# Editing a nanobody against the protease Prp

The target is the bacterial ribosomal processing cysteine protease Prp.

Target sequence: MIRVNVFKDSDGNCRGIQLKGHAGYDDYGRDIICASVSALALNMANSVEQFTDDGFDGSVEEESGAFEFSFTGNISAESKLLMDSLILGLRNIAETYGEQYIKIRFEEV

Starting nanobody, numbered sequentially along the chain: QLQLVESGGGLVQAGGSMRLSCAASRNIGLYLMGWHRQAPGKQRELVAKIDSGSADYADSVKGRFTISRDNTKNTVYLQMNSLKVEDTAVYYCAAILIFGGTTYWGQGTQVTVSS

This is the structural model for those sequences.
Amino acid sequence: MIRVNVFKDSDGNCRGIQLKGHAGYDDYGRDIICASVSALALNMANSVEQFTDDGFDGSVEEESGAFEFSFTGNISAESKLLMDSLILGLRNIAETYGEQYIKIRFEEV
Amino acid sequence: QLQLVESGGGLVQAGGSMRLSCAASRNIGLYLMGWHRQAPGKQRELVAKIDSGSADYADSVKGRFTISRDNTKNTVYLQMNSLKVEDTAVYYCAAILIFGGTTYWGQGTQVTVSS
């Protein structure tokens, strides 16, 4: 199961996201759920970097593939949209395949 | 955007050692980092690259050069040992976000190896 933690600030803005675990849908590089989740997350980070001046920290853990991303300052309207787009994609994957493979949680920070 | 600043270049005798540094203006945890070099009259070539902990090297430098990163300082290093005259080049730091389409380049630092 992939665990998705979305961190909301007191204004309700998504300030960060964390992806951990493995879907277990198929083994090794053939796991379409893991591949789809990774592509959406990395594309969001890429788009923030390319299209905005917003500051962020992030990492991918080499062995587990755990992904972390957080804004370090102000969050532009463009970055809010990009994060909402990521969350939409992750919700659609969770809806299609079920909570045994991917589960999304929201936490206030 | 991401800015990269190289330092540590200069003149060194063959057989000597030198360490290059590349300071980034942003957290580099999601970036593939690398060093390229361009010798006079030659095309820019990859020397070394590193992602979250795995490093790759050009055959011409394997065993002599070591790339490393310190994410807490947003800095990438190139340790160059057993330097040869043919290592003389301008060395460029490069960064690309994982799955990114844009490569960011530093201004370069000159390394001159004298016999």

All structures and binding effects here are computed, not measured.

## Round 1

Does changing the binder's asparagine 27 to histidine, isoleucine 98 to serine and tyrosine 104 to lysine compromise binding? The original residues touch target Asp57 and Gly58, Leu42, and Glu49, respectively.

Yes, predicted binding weakens, so the starting design remains the reference, the best so far. No reliable pose emerges to single out a cause.

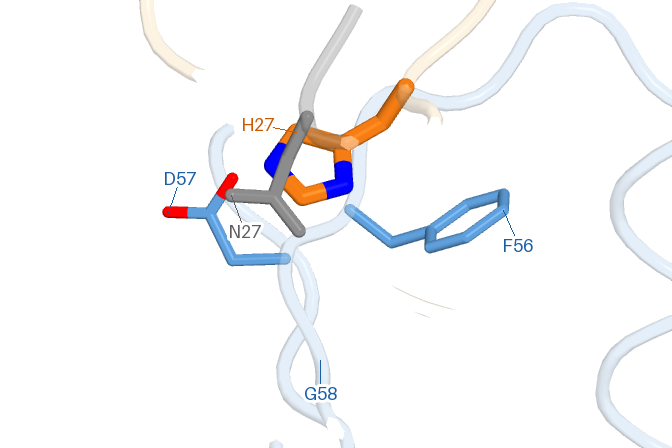
Asparagine 27 (gray) to histidine (orange), with target Phe56, Asp57 and Gly58 (blue). Only one of the repeated predictions is pictured each time, with dashes for its possible hydrogen bonds; the description keeps to bonds found in a majority of the models.

## Round 2

With asparagine 27 to serine, tyrosine 31 to glutamate and serine 54 to threonine, does the nanobody bind less well? Asn27 and Tyr31 hydrogen-bond to target Gly58 and Glu49, respectively; Ser54 has no lasting contact.

Yes, it is predicted to bind less well, and its placement is uncertain. Repulsion between Glu31 and target Glu49 may contribute.

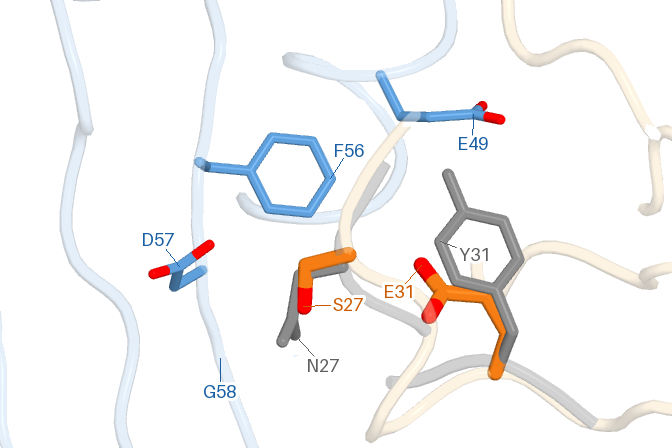
Asparagine 27 to serine and tyrosine 31 to glutamate, overlaid on the reference pose near target Glu49 and Gly58.

## Round 3

How does leucine 97 to methionine, in CDR3, alter the interaction? Leu97 rests against Asn46 and Glu49 on a target helix.

The predicted interaction is enhanced, making this the reference. Met97 keeps both contacts and adds target Ala45 and Phe56, probably because its longer, flexible chain reaches more nonpolar surface.

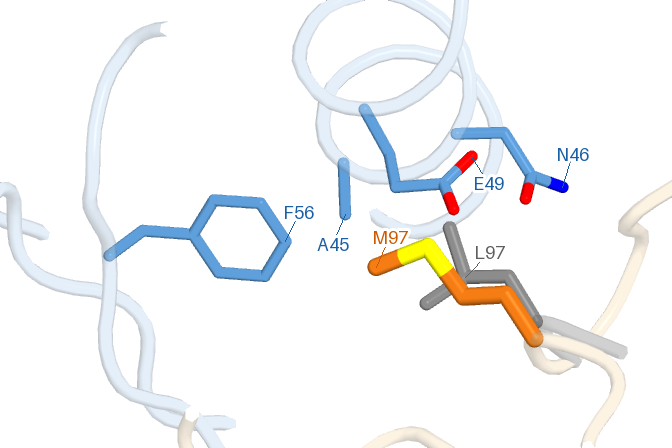
Leucine 97 to methionine, with target Ala45, Asn46, Glu49 and Phe56.

## Round 4

Do aspartate 51 to methionine, alanine 55 to threonine and threonine 102 to arginine compromise binding? Asp51 sits near the like-charged target Glu62, Ala55 has no regular partner, and Thr102 grazes target Gln50.

No, predicted binding roughly matches the reference, which stays. Binder Ser52 now leans on Glu62, but Met51 and Thr55 make no steady contact and Arg102 only grazes Gln50.

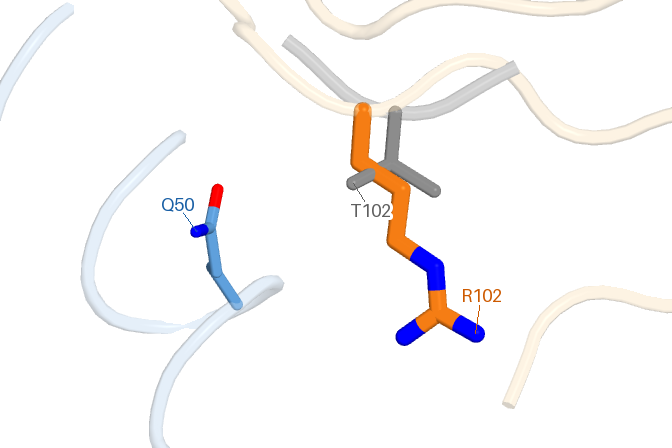
Threonine 102 to arginine, with target Gln50.

## Round 5

With aspartate 51 to methionine, serine 52 to aspartate and glycine 53 to threonine, does the nanobody bind less well? These CDR2 residues lie near target Glu62, touching it lightly at most.

No, it is predicted to bind better and becomes the reference. Met51 packs against Glu62, while binder Asp52, Thr53 and Ser54 hydrogen-bond to it, largely through backbone atoms. This network plausibly outweighs the repulsion from Asp52.

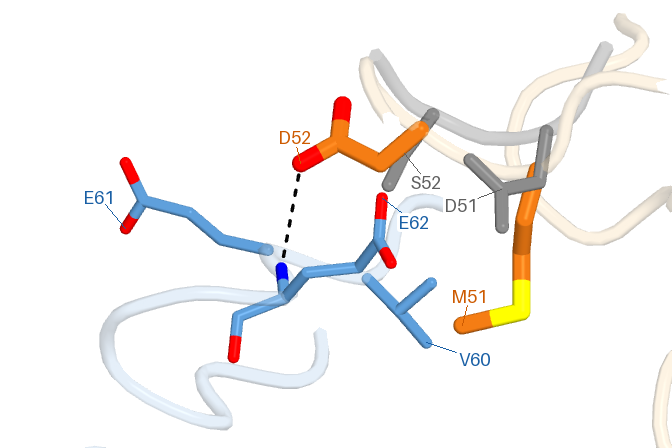
Serine 52 to aspartate and aspartate 51 to methionine, with target Val60, Glu61 and Glu62.

## Round 6

How do arginine 26 to methionine, glycine 29 to valine and glycine 100 to glutamine alter the interaction? Arg26 lies against target Phe56, Gly29 skims target residues 58–60, and Gly100 brushes target Asn46.

The predicted interaction is greatly diminished, with no dependable pose. The glycine sites may lack room for side chains.

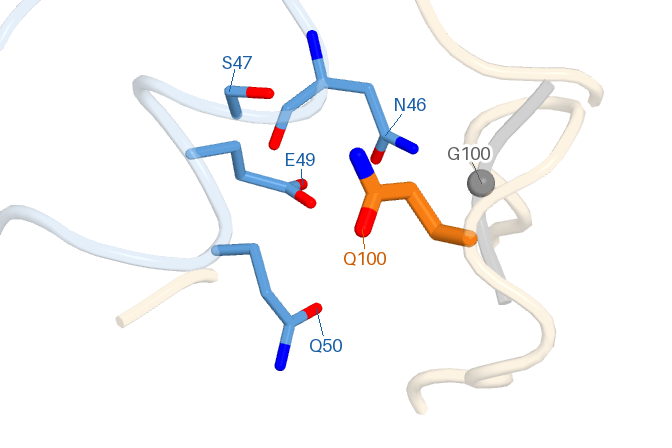
Glycine 100 to glutamine, overlaid on the reference pose near target Asn46, Glu49 and Gln50.

## Round 7

Do methionine 51 to phenylalanine, threonine 53 to glycine and methionine 97 to arginine compromise binding? Met51 and Thr53 contact target Glu62; Met97 spans the target's helix and Phe56.

Yes, predicted binding falls sharply. Phe51 shifts to target Val60, and several bonds to Glu62 vanish. Arg97 gains a salt bridge to target Glu49 but loses Ala45 and Phe56. Charge pairing apparently cannot repay these losses.

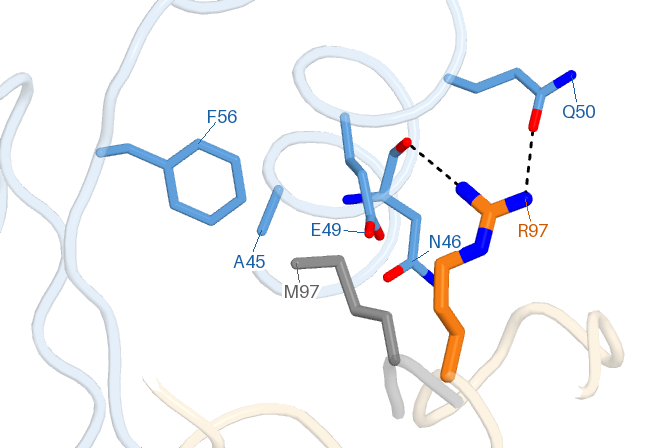
Methionine 97 to arginine, with target Ala45, Glu49, Gln50 and Phe56.

## Round 8

With methionine 51 to phenylalanine, aspartate 52 to serine and methionine 97 to glutamine, does the nanobody bind less well? Met51 and Asp52 engage target Glu62; Met97's partners include target Ala45 and Phe56.

Yes, far less well in the prediction. Gln97 hydrogen-bonds to target Glu49 and Gln50 but loses both nonpolar partners, and Phe51 makes only glancing contact. Poorer packing is a likely cost.

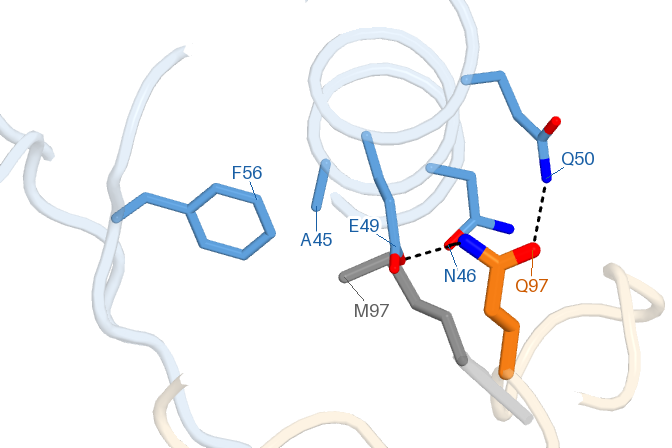
Methionine 97 to glutamine, with target Ala45, Glu49, Gln50 and Phe56.

## Round 9

How does isoleucine 96 to valine alter the interaction? Ile96 has no stable target contact.

The predicted interaction is essentially unaltered, and the reference stays. Val96 also sits clear of the target, which may explain the tolerance.

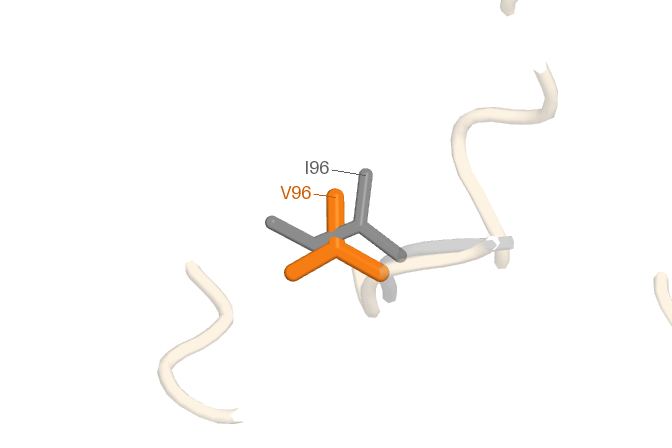
Isoleucine 96 to valine, with no target residue close enough to draw.

## Round 10

Do glycine 29 to alanine, leucine 30 to arginine and threonine 53 to serine compromise binding? Gly29 skims a target strand, Leu30 nestles against target Phe56, Gly58, Ser59 and Phe67, and Thr53 bonds to target Glu62.

Yes, predicted binding suffers badly, and no pose is convincing. Arginine's charge probably suits Leu30's aromatic surroundings poorly.

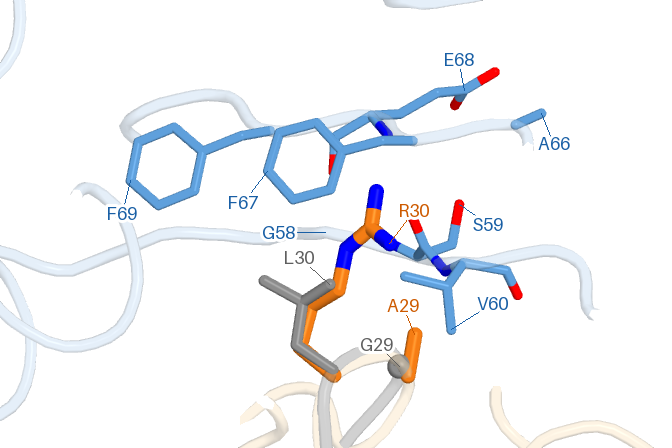
Leucine 30 to arginine and glycine 29 to alanine, overlaid on the reference pose near target Gly58, Ser59 and Phe67.

## Round 11

With threonine 103 to tyrosine, does the nanobody bind less well? Thr103 has no consistent target partner.

No, it is expected to bind about as well, and the reference stays. Binder Asp52 picks up target Glu61, but Tyr103 itself seems to find nothing to grip.

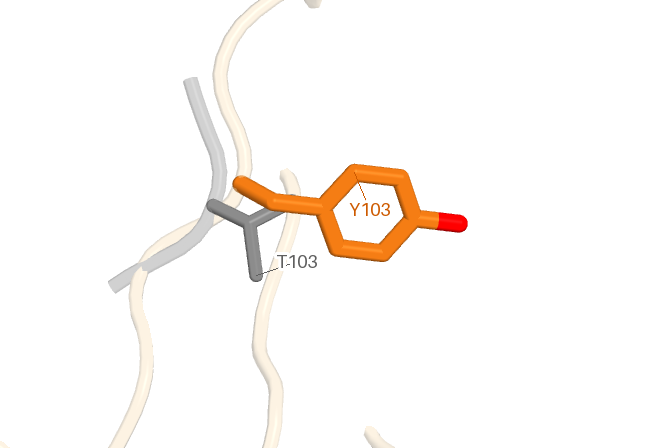
Threonine 103 to tyrosine, with no target residue close enough to draw.

## Round 12

How do isoleucine 96 to valine, phenylalanine 99 to glycine and glycine 101 to aspartate alter the interaction? Only Phe99 steadily engages the target, touching Leu42 and bonding through its backbone to Asn46.

The predicted interaction is greatly enhanced, and this becomes the reference. The edited residues hardly touch the target, but the backbones of binder Ile98 and Gly100 now bond to Asn46, and Leu30 reaches target Phe69. CDR3 may settle better against the helix. Val96 alone is neutral, which points to the other edits without separating them.

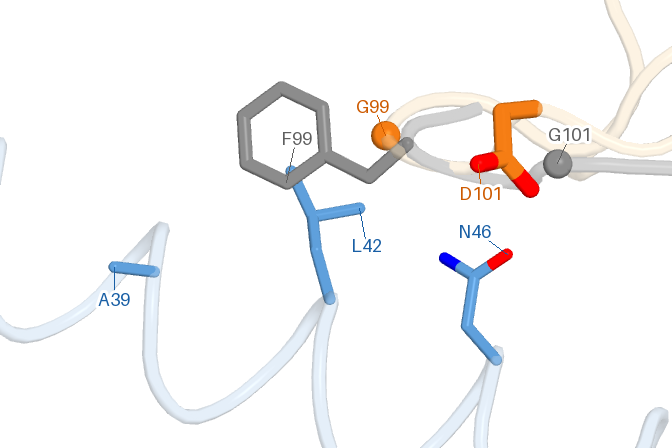
Phenylalanine 99 to glycine and glycine 101 to aspartate, with target Ala39, Leu42 and Asn46.

## Round 13

Does glycine 100 to leucine compromise binding? Gly100's backbone hydrogen-bonds to target Asn46.

Yes, predicted binding drops steeply. Leu100 packs against target Asn46 and Glu49, but the hydrogen bond disappears, and binder Leu30, Tyr31 and Asp52 each lose a contact. Bulk here probably disturbs the overall fit.

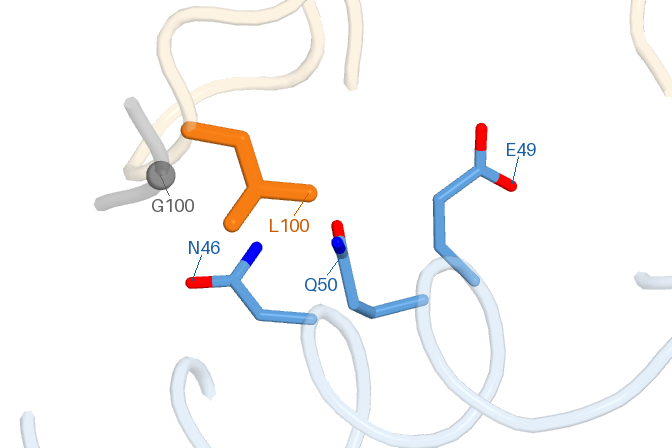
Glycine 100 to leucine, with target Asn46, Glu49 and Gln50.

## Round 14

With leucine 30 to methionine, methionine 97 to serine and isoleucine 98 to leucine, does the nanobody bind less well? Leu30 touches target Phe56, Phe67 and Phe69, Met97 the helix and Phe56, and Ile98 target Leu42, Asn46 and Val60.

Yes, modelled binding is much weaker. Met30 loses Phe56 and Phe69, Leu98 loses Leu42, and Ser97 offers only a hydrogen bond to target Glu49. Reduced hydrophobic contact is the likely reason.

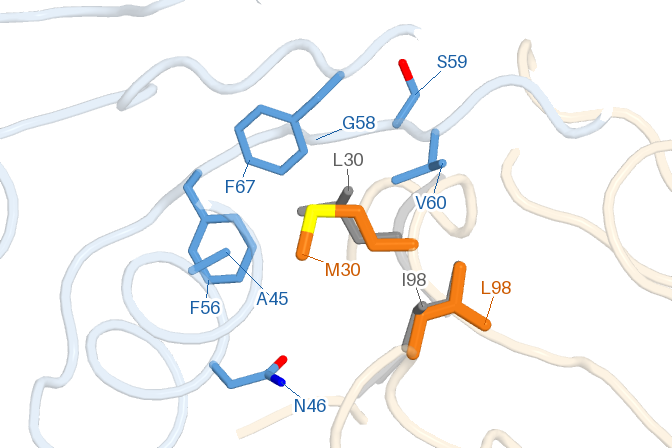
Leucine 30 to methionine and isoleucine 98 to leucine, with target Asn46, Phe56, Val60 and Phe67.

## Round 15

How do asparagine 27 to aspartate, methionine 51 to leucine and aspartate 52 to isoleucine alter the interaction? Asn27 contacts target Asp57 and Gly58; the others contact target Glu62.

The predicted interaction is much diminished, leaving no trustworthy pose. Asp27 might repel Asp57, and the CDR2 edits might disrupt bonding to Glu62.

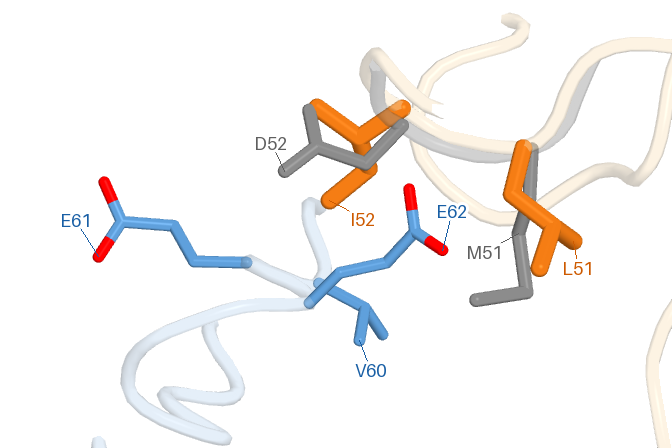
Aspartate 52 to isoleucine and methionine 51 to leucine, overlaid on the reference pose near target Val60, Glu61 and Glu62.

## Round 16

Do threonine 53 to serine, isoleucine 98 to valine and glycine 99 to phenylalanine compromise binding? Thr53 bonds to target Glu62, Ile98 bridges target Leu42 and Val60, and Gly99 brushes target Asn46.

Yes, computed binding is far poorer. Phe99 regains Leu42, but Val98 loses Val60, and CDR2 sheds several bonds to Glu62. These losses seem to outweigh the restored ring.

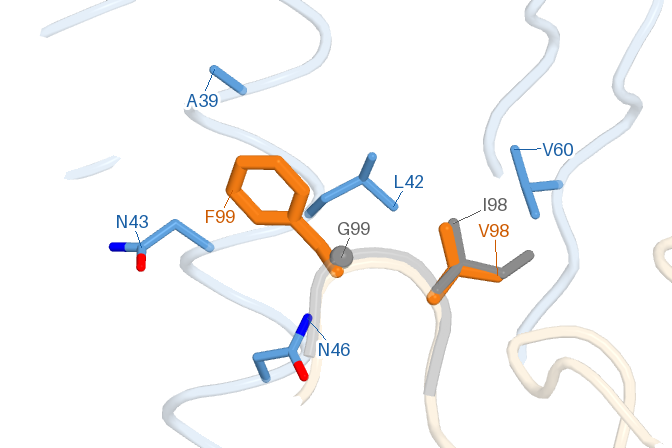
Isoleucine 98 to valine and glycine 99 to phenylalanine, with target Leu42, Asn46 and Val60.

## Round 17

With tyrosine 31 to lysine, does the nanobody bind less well? Tyr31 both packs against and hydrogen-bonds to target Glu49.

Yes, it is predicted to bind far less well. Binder Lys31 and Arg26 form salt bridges with Glu49, but Arg26 and Leu30 leave target Phe56, and Leu30 also loses Phe69. The tyrosine ring probably supports CDR1 packing in a way charge cannot.

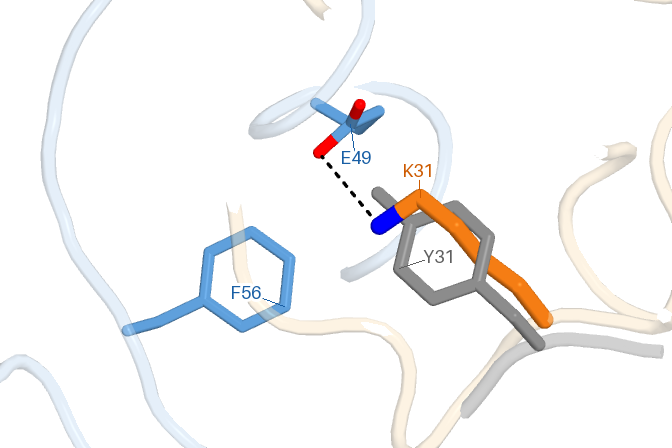
Tyrosine 31 to lysine, with target Glu49 and Phe56.

## Round 18

How do arginine 26 to proline, methionine 97 to valine and tyrosine 104 to isoleucine alter the interaction? Arg26 and Met97 both touch target Phe56; Tyr104 hydrogen-bonds to target Glu49 and Gln50.

The predicted interaction is severely diminished, and the pose is unresolved. Valine's short reach, isoleucine's lack of a hydroxyl and proline's rigidity could each contribute.

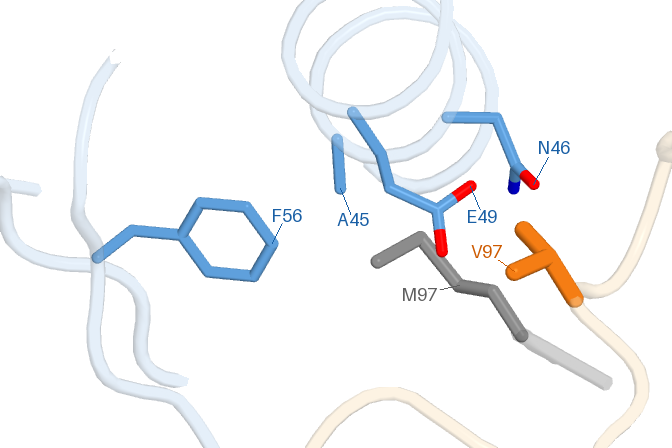
Methionine 97 to valine, overlaid on the reference pose near target Ala45, Asn46, Glu49 and Phe56.

## Round 19

Do leucine 30 to phenylalanine, methionine 51 to phenylalanine and threonine 53 to aspartate compromise binding? Leu30 sits among the target's phenylalanines; Met51 and Thr53 engage target Glu62.

Yes, predicted binding is far weaker. Both new rings reach target Val60, but Asp53 disengages and hydrogen bonds to target Gly58 and Glu62 are lost. Crowding, or repulsion between Asp53 and Glu62, may be responsible.

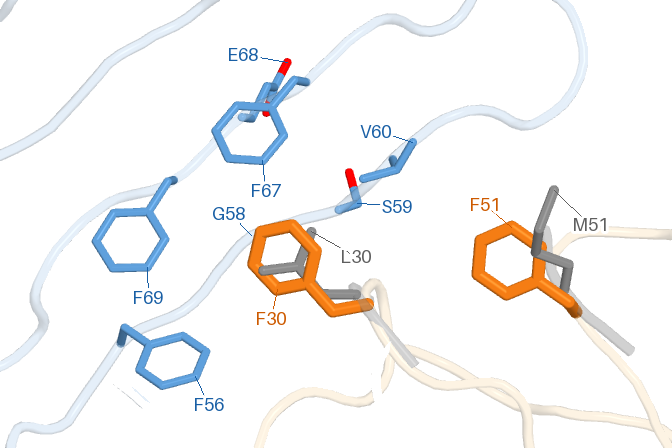
Leucine 30 to phenylalanine and methionine 51 to phenylalanine, with target Phe56, Val60, Phe67 and Phe69.

## What Prp wants from a binder

The best design comes from round 12 and is predicted to bind far better than the start. It carries Met51, Asp52, Thr53, Val96, Met97, Gly99 and Asp101.

Final sequence: QLQLVESGGGLVQAGGSMRLSCAASRNIGLYLMGWHRQAPGKQRELVAKIMDTSADYADSVKGRFTISRDNTKNTVYLQMNSLKVEDTAVYYCAAVMIGGDTTYWGQGTQVTVSS

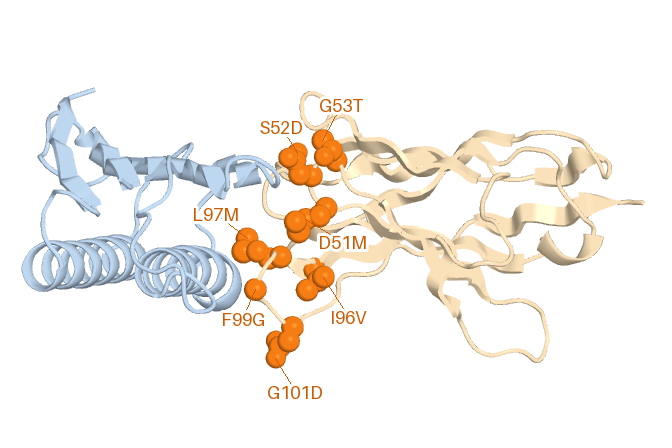
The final complex, with the target pale blue, the binder pale orange and changed side chains as orange spheres.

The predictions favor well-fitted hydrophobic side chains: methionine at binder position 97 reaching target Ala45 and Phe56, leucine at 30 among the target's phenylalanines, and isoleucine at 98 between target Leu42 and Val60. Of these, only Met97 is tested alone.

They also favor hydrogen bonds around that packing: binder Tyr31 and Tyr104 to target Glu49, Asn27 to target Gly58, and the CDR2 backbone at 52–54 to target Glu62. With glycines at 99 and 100, the CDR3 backbone bonds closely to target Asn46. Binder positions 96 and 103 tolerate the edits tried.

The predictions argue against bulk at 100 and lysine at 31. Less certainly, because other edits accompany them, they disfavor short, polar or charged residues at 97 and phenylalanine at 51. Although this surface is acidic, salt bridges to Glu49 gained at the expense of packing do not improve predicted binding.